# Editing a nanobody against the ribosomal silencing factor RsfS

The target, RsfS from Salinispira pacifica: MSENMSEQMNEQEIHREAVKNTARFMDEIKLEDVVTLDFQGKSSITDYYIIATVNSYGQLRGAVKRLHEYFYQQQIDCRGGKKQSEEDNWTLLDCDYFIIHLMTKEARAFYDLEKLWFEAERLETGA

The starting nanobody: QVQLQESGGGLVQAGGSLRLSCAASGSISSHYIMGWYRQAPGKEREFVAAITWEGNTNYADSVKGRFTISRDNAKNTVYLQMNSLKPEDTAVYYCAVIDLMRPGKTYWGQGTQVTVSS

Modelled complex:
């Protein structure tokens, strides 16, 4: 037990920091009420959600473009953001170990994804 | 394509119990959340309860401790056990299947009436 734990940063720590940095970036580009959930390996879908509110279709399109540019720079593989709903009230970006949900205020209240996993840890992003 | 069939609604006295069932046909995957919503006359449809493939649950505050959601993945069926019913629970109850990987794709049942008399 004499080896330094800092010799190897585990994959979970790297993913956790990438998710926190992404949430911080989403707040910086003015997405509203950015909430990050850590499922701690208990979800069959992914390890983290980032949920944020968009207030217009224009904001949604701009955010998706800026997020893809951000992920390219950060070397994060991420797919989606094209219209997956004909009414553009909820858009998903699938980044393997985390999923971003961009929702209108009305859709966010109706589906209430945050309460579905009320036992998930909410990550502090240091705003 | 998912098709939903609710059953178990009816008339019950306040303080009584009902058990709603919803059988889903078609392809169901672990990306689907199953749940119940309700709509009282003159009101908007509201969330009641939901359950994940893994069995994680969430409830509206107004039904916590009285309602229990469960699912049988082998039968593609979700249940809502409603105890200690109140007149305020009177509504049409809708089964829902929500595809978390296809946002905005929610499948709805036709609804079943629950009426709680005082």
């Amino acid at each position: 037990m004499s080896e330094n734990m800092s010799e190897q940063m585990n994959e979970q720590e790297i993913h956790r920091e990438a998710v926190k940095n992404t949430a911080r970036f989403m707040d910086e580009i003015k997405l509203e009420d950015v909430v990050t959930l850590d499922f701690q390996g208990k979800s069959s879908i992914t390890d983290y959600y980032i949920i944020a509110t968009v207030n217009s279709y224009g904001q949604l399109r701009g955010a998706v473009k800026r997020l893809h540019e951000y992920f390219y720079q950060q070397q994060i593989d991420c797919r989606g953001g094209k219209k997956q709903s004909e009414e553009d009230n909820w858009t998903l970006l699938d980044c393997d170990y985390f999923i971003i949900h961009l929702m209108t205020k009305e859709a966010r209240a109706f589906y209430d994804l945050e309460k579905l996993w009320f036992e998930a840890e909410r990550l502090e992003t240091g705003a | 394509q998912v098709q939903l069939q609710e059953s178990g609604g009816g008339l019950v006295q306040a303080g009584g119990s009902l058990r709603l069932s919803c059988a889903a046909s078609g392809s169901i995957s672990s990306h689907y959340i199953m749940g119940w919503y309700r709509q009282a006359p003159g009101k908007e449809r509201e969330f009641v309860a939901a359950i994940t493939w893994e069995g994680n649950t969430n409830y509206a505050d107004s039904v916590k401790g009285r309602f229990t959601i469960s699912r049988d993945n082998a039968k593609n069926t979700v249940y809502l056990q409603m105890n200690s019913l109140k007149p305020e629970d009177t509504a049409v109850y809708y089964c829902a299947v929500i595809d978390l990987m296809r946002p905005g794709k929610t499948y709805w049942g036709q609804g079943t009436q629950v009426t709680v008399s005082s």

The site on RsfS includes strand residues Y49, W90, L92 and I99, helical residues F110, Y111, L113, K115 and L116, and loop residues S43, S44, I45 and W117. Numbering is sequential along each chain and follows no antibody scheme. All structures and effects described here come from computation, not from experiment.

## CDR3 and CDR2 at the target's strands and loops

What does P103->D do in the binder's CDR3?

Result: The edit is predicted to be advantageous and gives a new running best. Proline lies against target Q84, W90, T91 and L92. Aspartate keeps the T91 contact and hydrogen bonds to the L92 backbone, which may outweigh the lost packing. Elsewhere, binder E54 loses its hydrogen bond to target S44, and binder M101 leaves target I99.

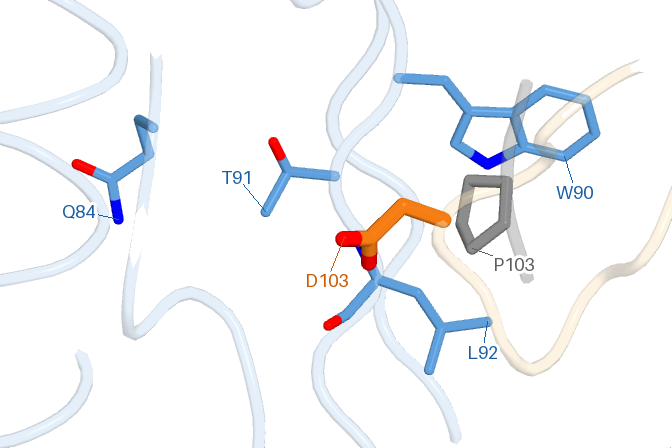
P103->D, with the old side chain in gray, the new one in orange, and target Q84, W90, T91 and L92 in blue. These views use one predicted model apiece and draw its polar contacts as dashes; the text goes by what most predictions agree on, which may be fewer bonds.

How does E54->I + T106->V fare?

Result: This variant is predicted to be strongly damaging. In the running best, binder E54 only grazes target S43, S44 and W117, while binder T106 hydrogen bonds to target Y111. Valine lacks the hydroxyl for such a bond, but the variant cannot be placed reliably, and either edit could be responsible.

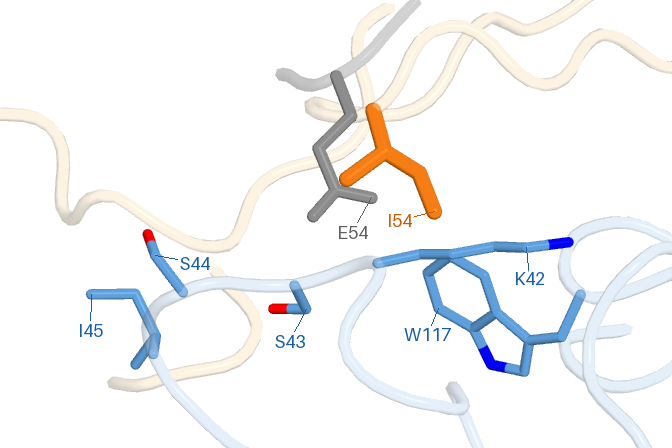
E54->I beside target S43, S44, I45 and W117.

What about E54->D + R102->S?

Result: Predicted to be advantageous, both edits are carried forward. The shorter acid at binder position 54 only brushes target W117, and neither arginine nor serine at binder position 102 makes a steady contact. The contacts do not explain the gain.

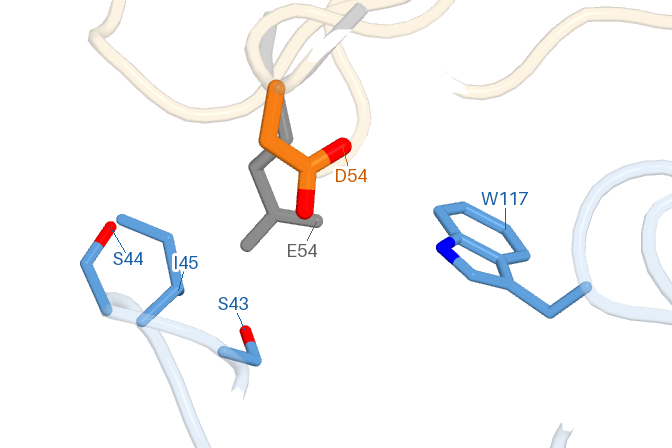
E54->D near target S43, S44, I45 and W117.

What follows from W53->H + D103->V?

Result: The pair is predicted to be severely damaging. In CDR2, W53 rests on target I45 and W117, whereas histidine finds no lasting partner. Valine trades the bond to the target's L92 backbone for packing on K83 and T91. Binder M101 also leaves target L92, while binder T106 gains packing on target Y111. Either edit may carry the cost.

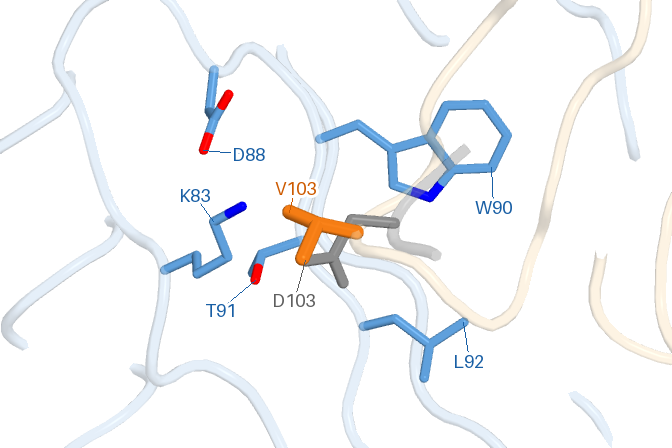
D103->V with target K83, W90, T91 and L92.

How does CDR2 respond to D54->Y + N58->D?

Result: Together they are predicted to be highly damaging. Beforehand, binder D54 skims target W117 and binder N58 lies against target K115 and L116; afterward, no dependable complex emerges. A bulky ring at 54 or a charge beside the target's leucine might be unwelcome, but the effects cannot be separated.

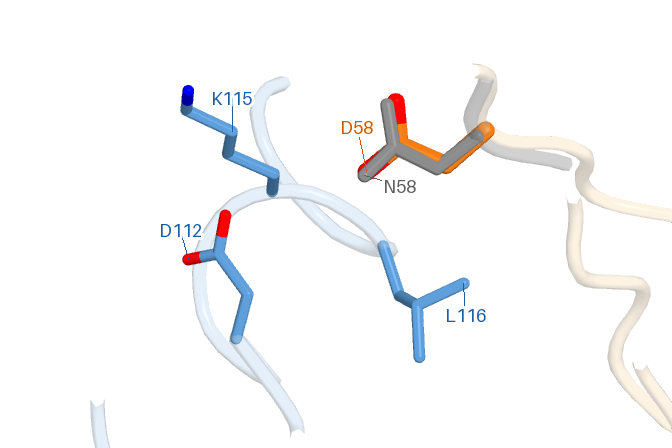
N58->D, overlaid on the earlier pose, with target D112, K115 and L116.

What happens with the reversal D103->P?

Result: It is predicted to be damaging, so aspartate stays. Proline packs against target W90, T91 and L92 but gives up the L92 backbone bond. Binder M101 loses target L92 too, though binder L100 gains target L113. With the loop as it stands, the polar contact appears to be worth more than proline's packing.

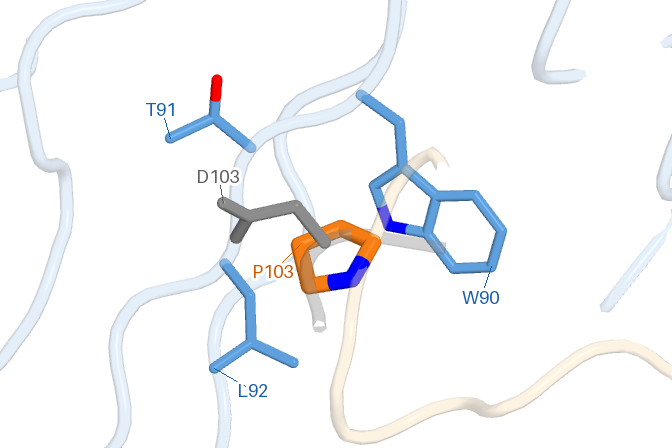
D103->P next to target W90, T91 and L92.

What does M101->L + G104->P do to CDR3?

Result: The variant is predicted to be advantageous and becomes the running best. Methionine contacts target L92, D94 and I99, while leucine hardly reaches L92. Glycine only grazes target W90 and Y111, while proline sits on W90 and L92. Binder D103 loses its backbone bond. Proline may compensate by covering this hydrophobic patch and stiffening the loop, though neither edit is tested alone.

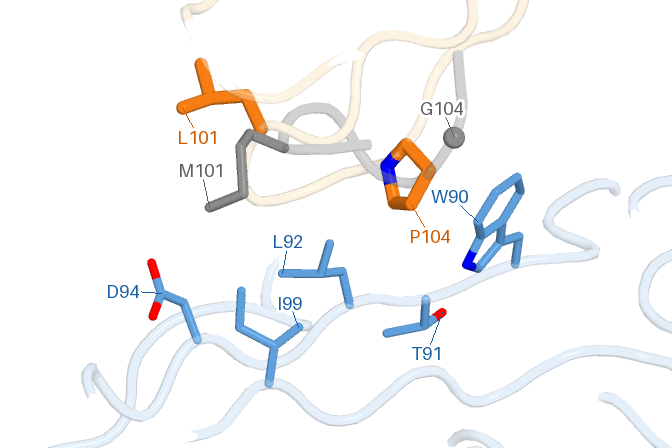
M101->L + G104->P with target W90, L92, D94 and I99.

## CDR2 and CDR1 around target I45, L116 and W117

What is the effect of W53->F?

Result: This single edit is predicted to be strongly damaging. Tryptophan hydrogen bonds to target S44 and covers I45 and W117; phenylalanine, smaller and without a ring NH, scarcely meets S44. Binder H31 also loses its bond to target Y49. New contacts from binder I33 to target W117 and binder D54 to target S44 do not compensate, suggesting that the large indole ring matters.

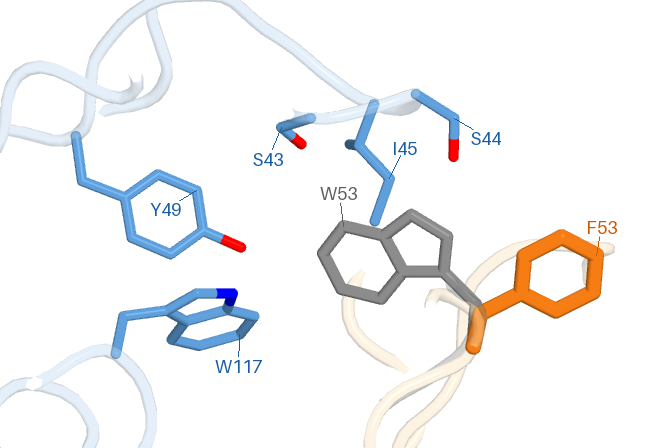
W53->F among target S44, I45, Y49 and W117.

And W53->I + N58->Q?

Result: The combination is predicted to be damaging. Isoleucine likewise loses target I45 and W117 and barely reaches S44, with the same gains at binder I33 and D54. Glutamine keeps asparagine's packing on target K115 and L116 and adds a bond to the K115 backbone, which might soften the loss.

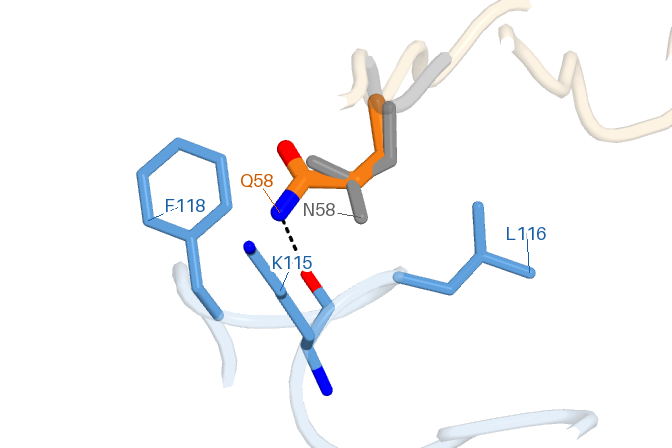
N58->Q beside target K115, L116 and F118.

How does H31->R + P104->G turn out?

Result: It is predicted to be severely damaging. In CDR1, H31 lies on target I45 and Y49 and hydrogen bonds to the latter, while binder P104 covers target W90 and L92. The variant has no trustworthy pose. A long, charged arginine may fit poorly, and glycine removes the proline ring.

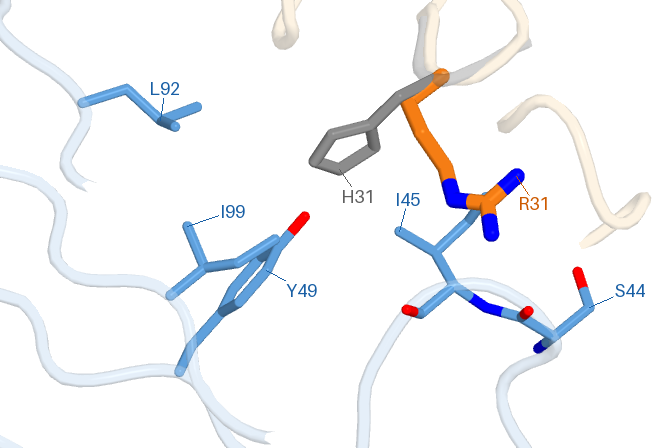
H31->R, overlaid on the earlier pose, with target S44, I45 and Y49.

What comes of I33->W + D103->P?

Result: The pair is predicted to be advantageous, and both edits enter the running best. In CDR1, isoleucine reaches only target L116, whereas tryptophan spans W90, L113 and L116. Binder position 103 exchanges packing on target K83 for a faint touch on W90. Hydrogen bonds appear from binder D54 to target S44 and from binder S102 to the target's L92 backbone. Wider hydrophobic cover plausibly helps, and proline may cost less now that aspartate has already lost its bond, but neither contribution is isolated.

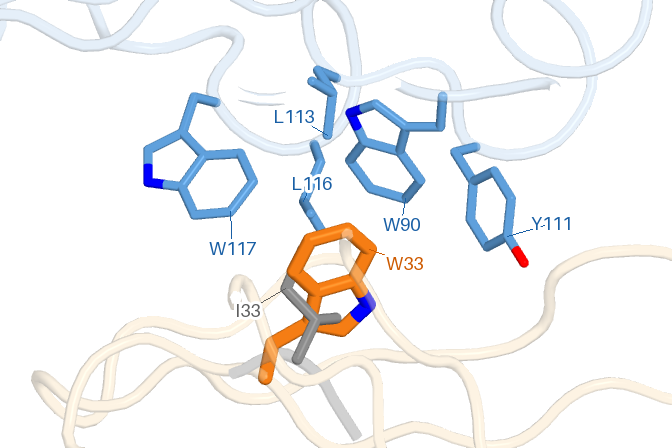
I33->W with target W90, Y111, L113, L116 and W117.

## The target's W90 patch and neighboring helix

What does W33->E + L100->H do?

Result: These edits are predicted to be highly damaging. Binder W33 covers target W90, L113 and L116, and binder L100 lies on target W90 and L92. No reliable arrangement is found for the variant, perhaps because charged or polar groups suit this greasy surface poorly.

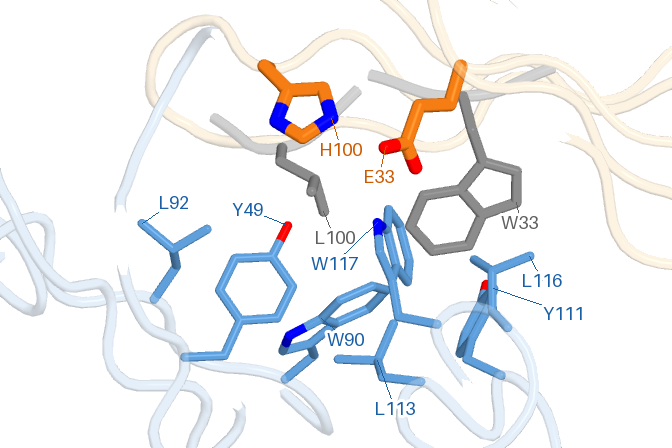
W33->E + L100->H, overlaid on the earlier pose, with target W90, L92, L113 and L116.

How does CDR3 take I98->L + L100->P?

Result: The change is predicted to be strongly damaging. Both original residues contact target W90, with binder I98 also on target Y111 and binder L100 on target L92. The new contacts cannot be modelled with confidence. Both replacements are nonpolar, so side-chain shape or proline's backbone constraint may be the problem.

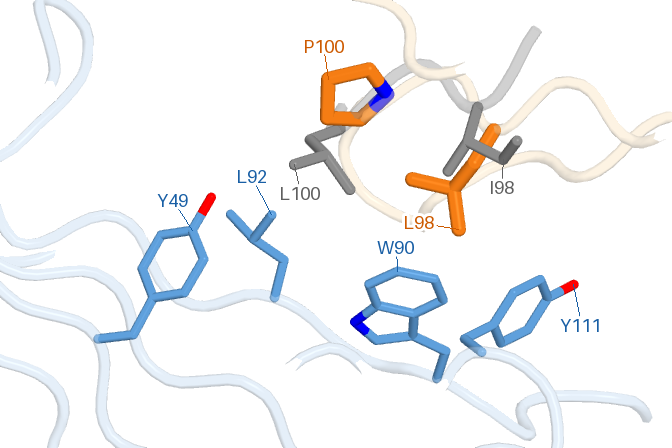
I98->L + L100->P near target Y49, W90, L92 and Y111.

What about N58->V + P104->L?

Result: Predicted to be severely damaging, this variant is set aside. In the running best, binder N58 bonds to the target's K115 backbone and touches L116, while binder P104 rests on target W90 and L92. Valine's side chain cannot hydrogen bond and leucine lacks proline's rigidity, but without a credible pose these remain possible causes only.

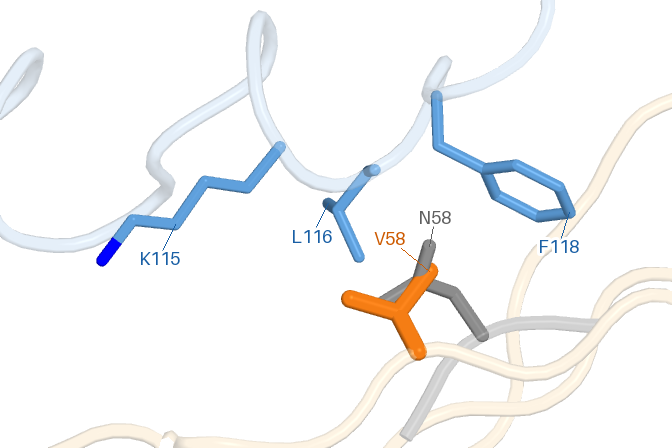
N58->V beside target K115, L116 and F118.

## CDR3 beside target L92 and D94

What happens with S102->R?

Result: Arginine is predicted to be tolerated, leaving the design essentially level, and the running best keeps serine. Serine touches target L92 and bonds to its backbone. Arginine instead lies along target R79, G80 and L92 and forms a salt bridge with D94. The lost bond and the nearby positive charge of target R79 may cancel those gains.

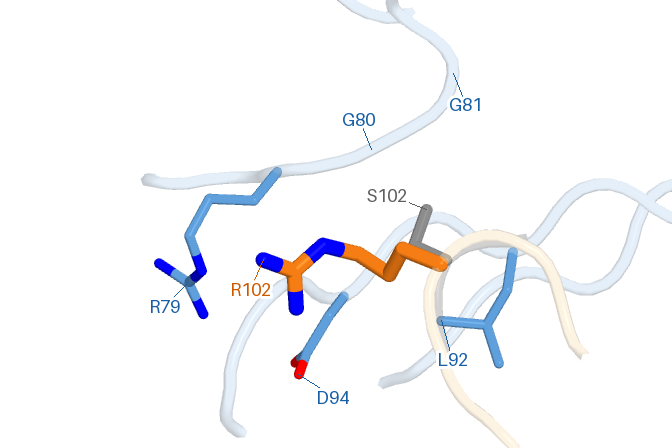
S102->R with target R79, G80, L92 and D94.

And with S102->H?

Result: Histidine is predicted to be damaging. It packs against target D94 but loses both of serine's contacts with target L92, apparently with nothing like arginine's salt bridge in return.

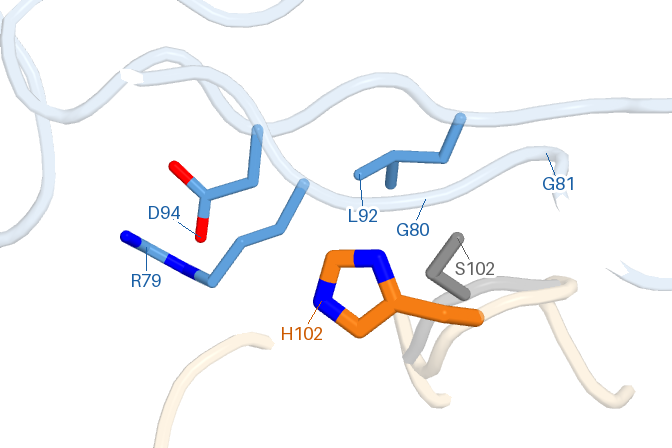
S102->H with target R79, G80, L92 and D94.

## The whole interface

The best design overall carries I33->W + E54->D + M101->L + R102->S + G104->P, with position 103 back at its original proline. It is predicted to be far better than the start, and its interface is modelled with confidence.

Its sequence: QVQLQESGGGLVQAGGSLRLSCAASGSISSHYWMGWYRQAPGKEREFVAAITWDGNTNYADSVKGRFTISRDNAKNTVYLQMNSLKPEDTAVYYCAVIDLLSPPKTYWGQGTQVTVSS

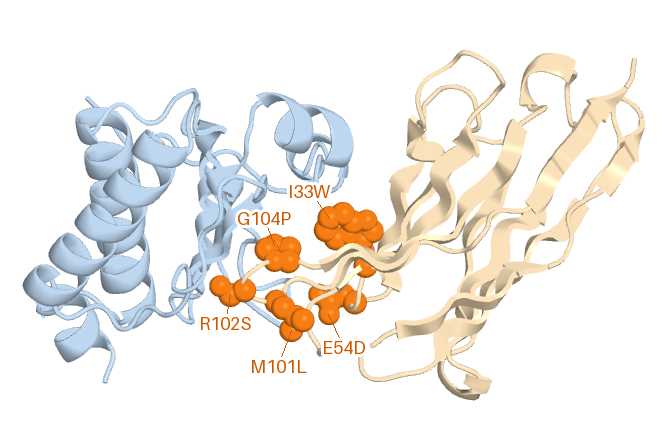
The final complex, with the target in pale blue, the binder in pale orange, and side chains that differ from the start as orange spheres.

The predictions favor broad nonpolar cover of target W90, L92, Y111, L113 and L116, supplied by binder W33, I98, L100 and P104. They also favor tryptophan at binder position 53, against target I45 and W117, where every variant with a smaller residue fares worse. The binder's framework aromatics Y37 and W108 contact target F110, although no variant tests them.

Around this core, the favored design places compact hydrogen-bonding residues: binder H31 at target Y49, D54 at target S44, N58 at the target's K115 backbone, S102 at its L92 backbone and T106 at target Y111. Arginine is an acceptable alternative at binder position 102, and the choice at 103 seems to depend on the surrounding residues.

The predictions disfavor shrinking binder W53 and placing histidine at 102. With less certainty, because the evidence comes from paired edits, they also disfavor polar residues at 33 and 100, reshaping 98 and 100, removing proline from 104, and replacing the binder's hydrogen-bonding side chains at 31, 58 and 106.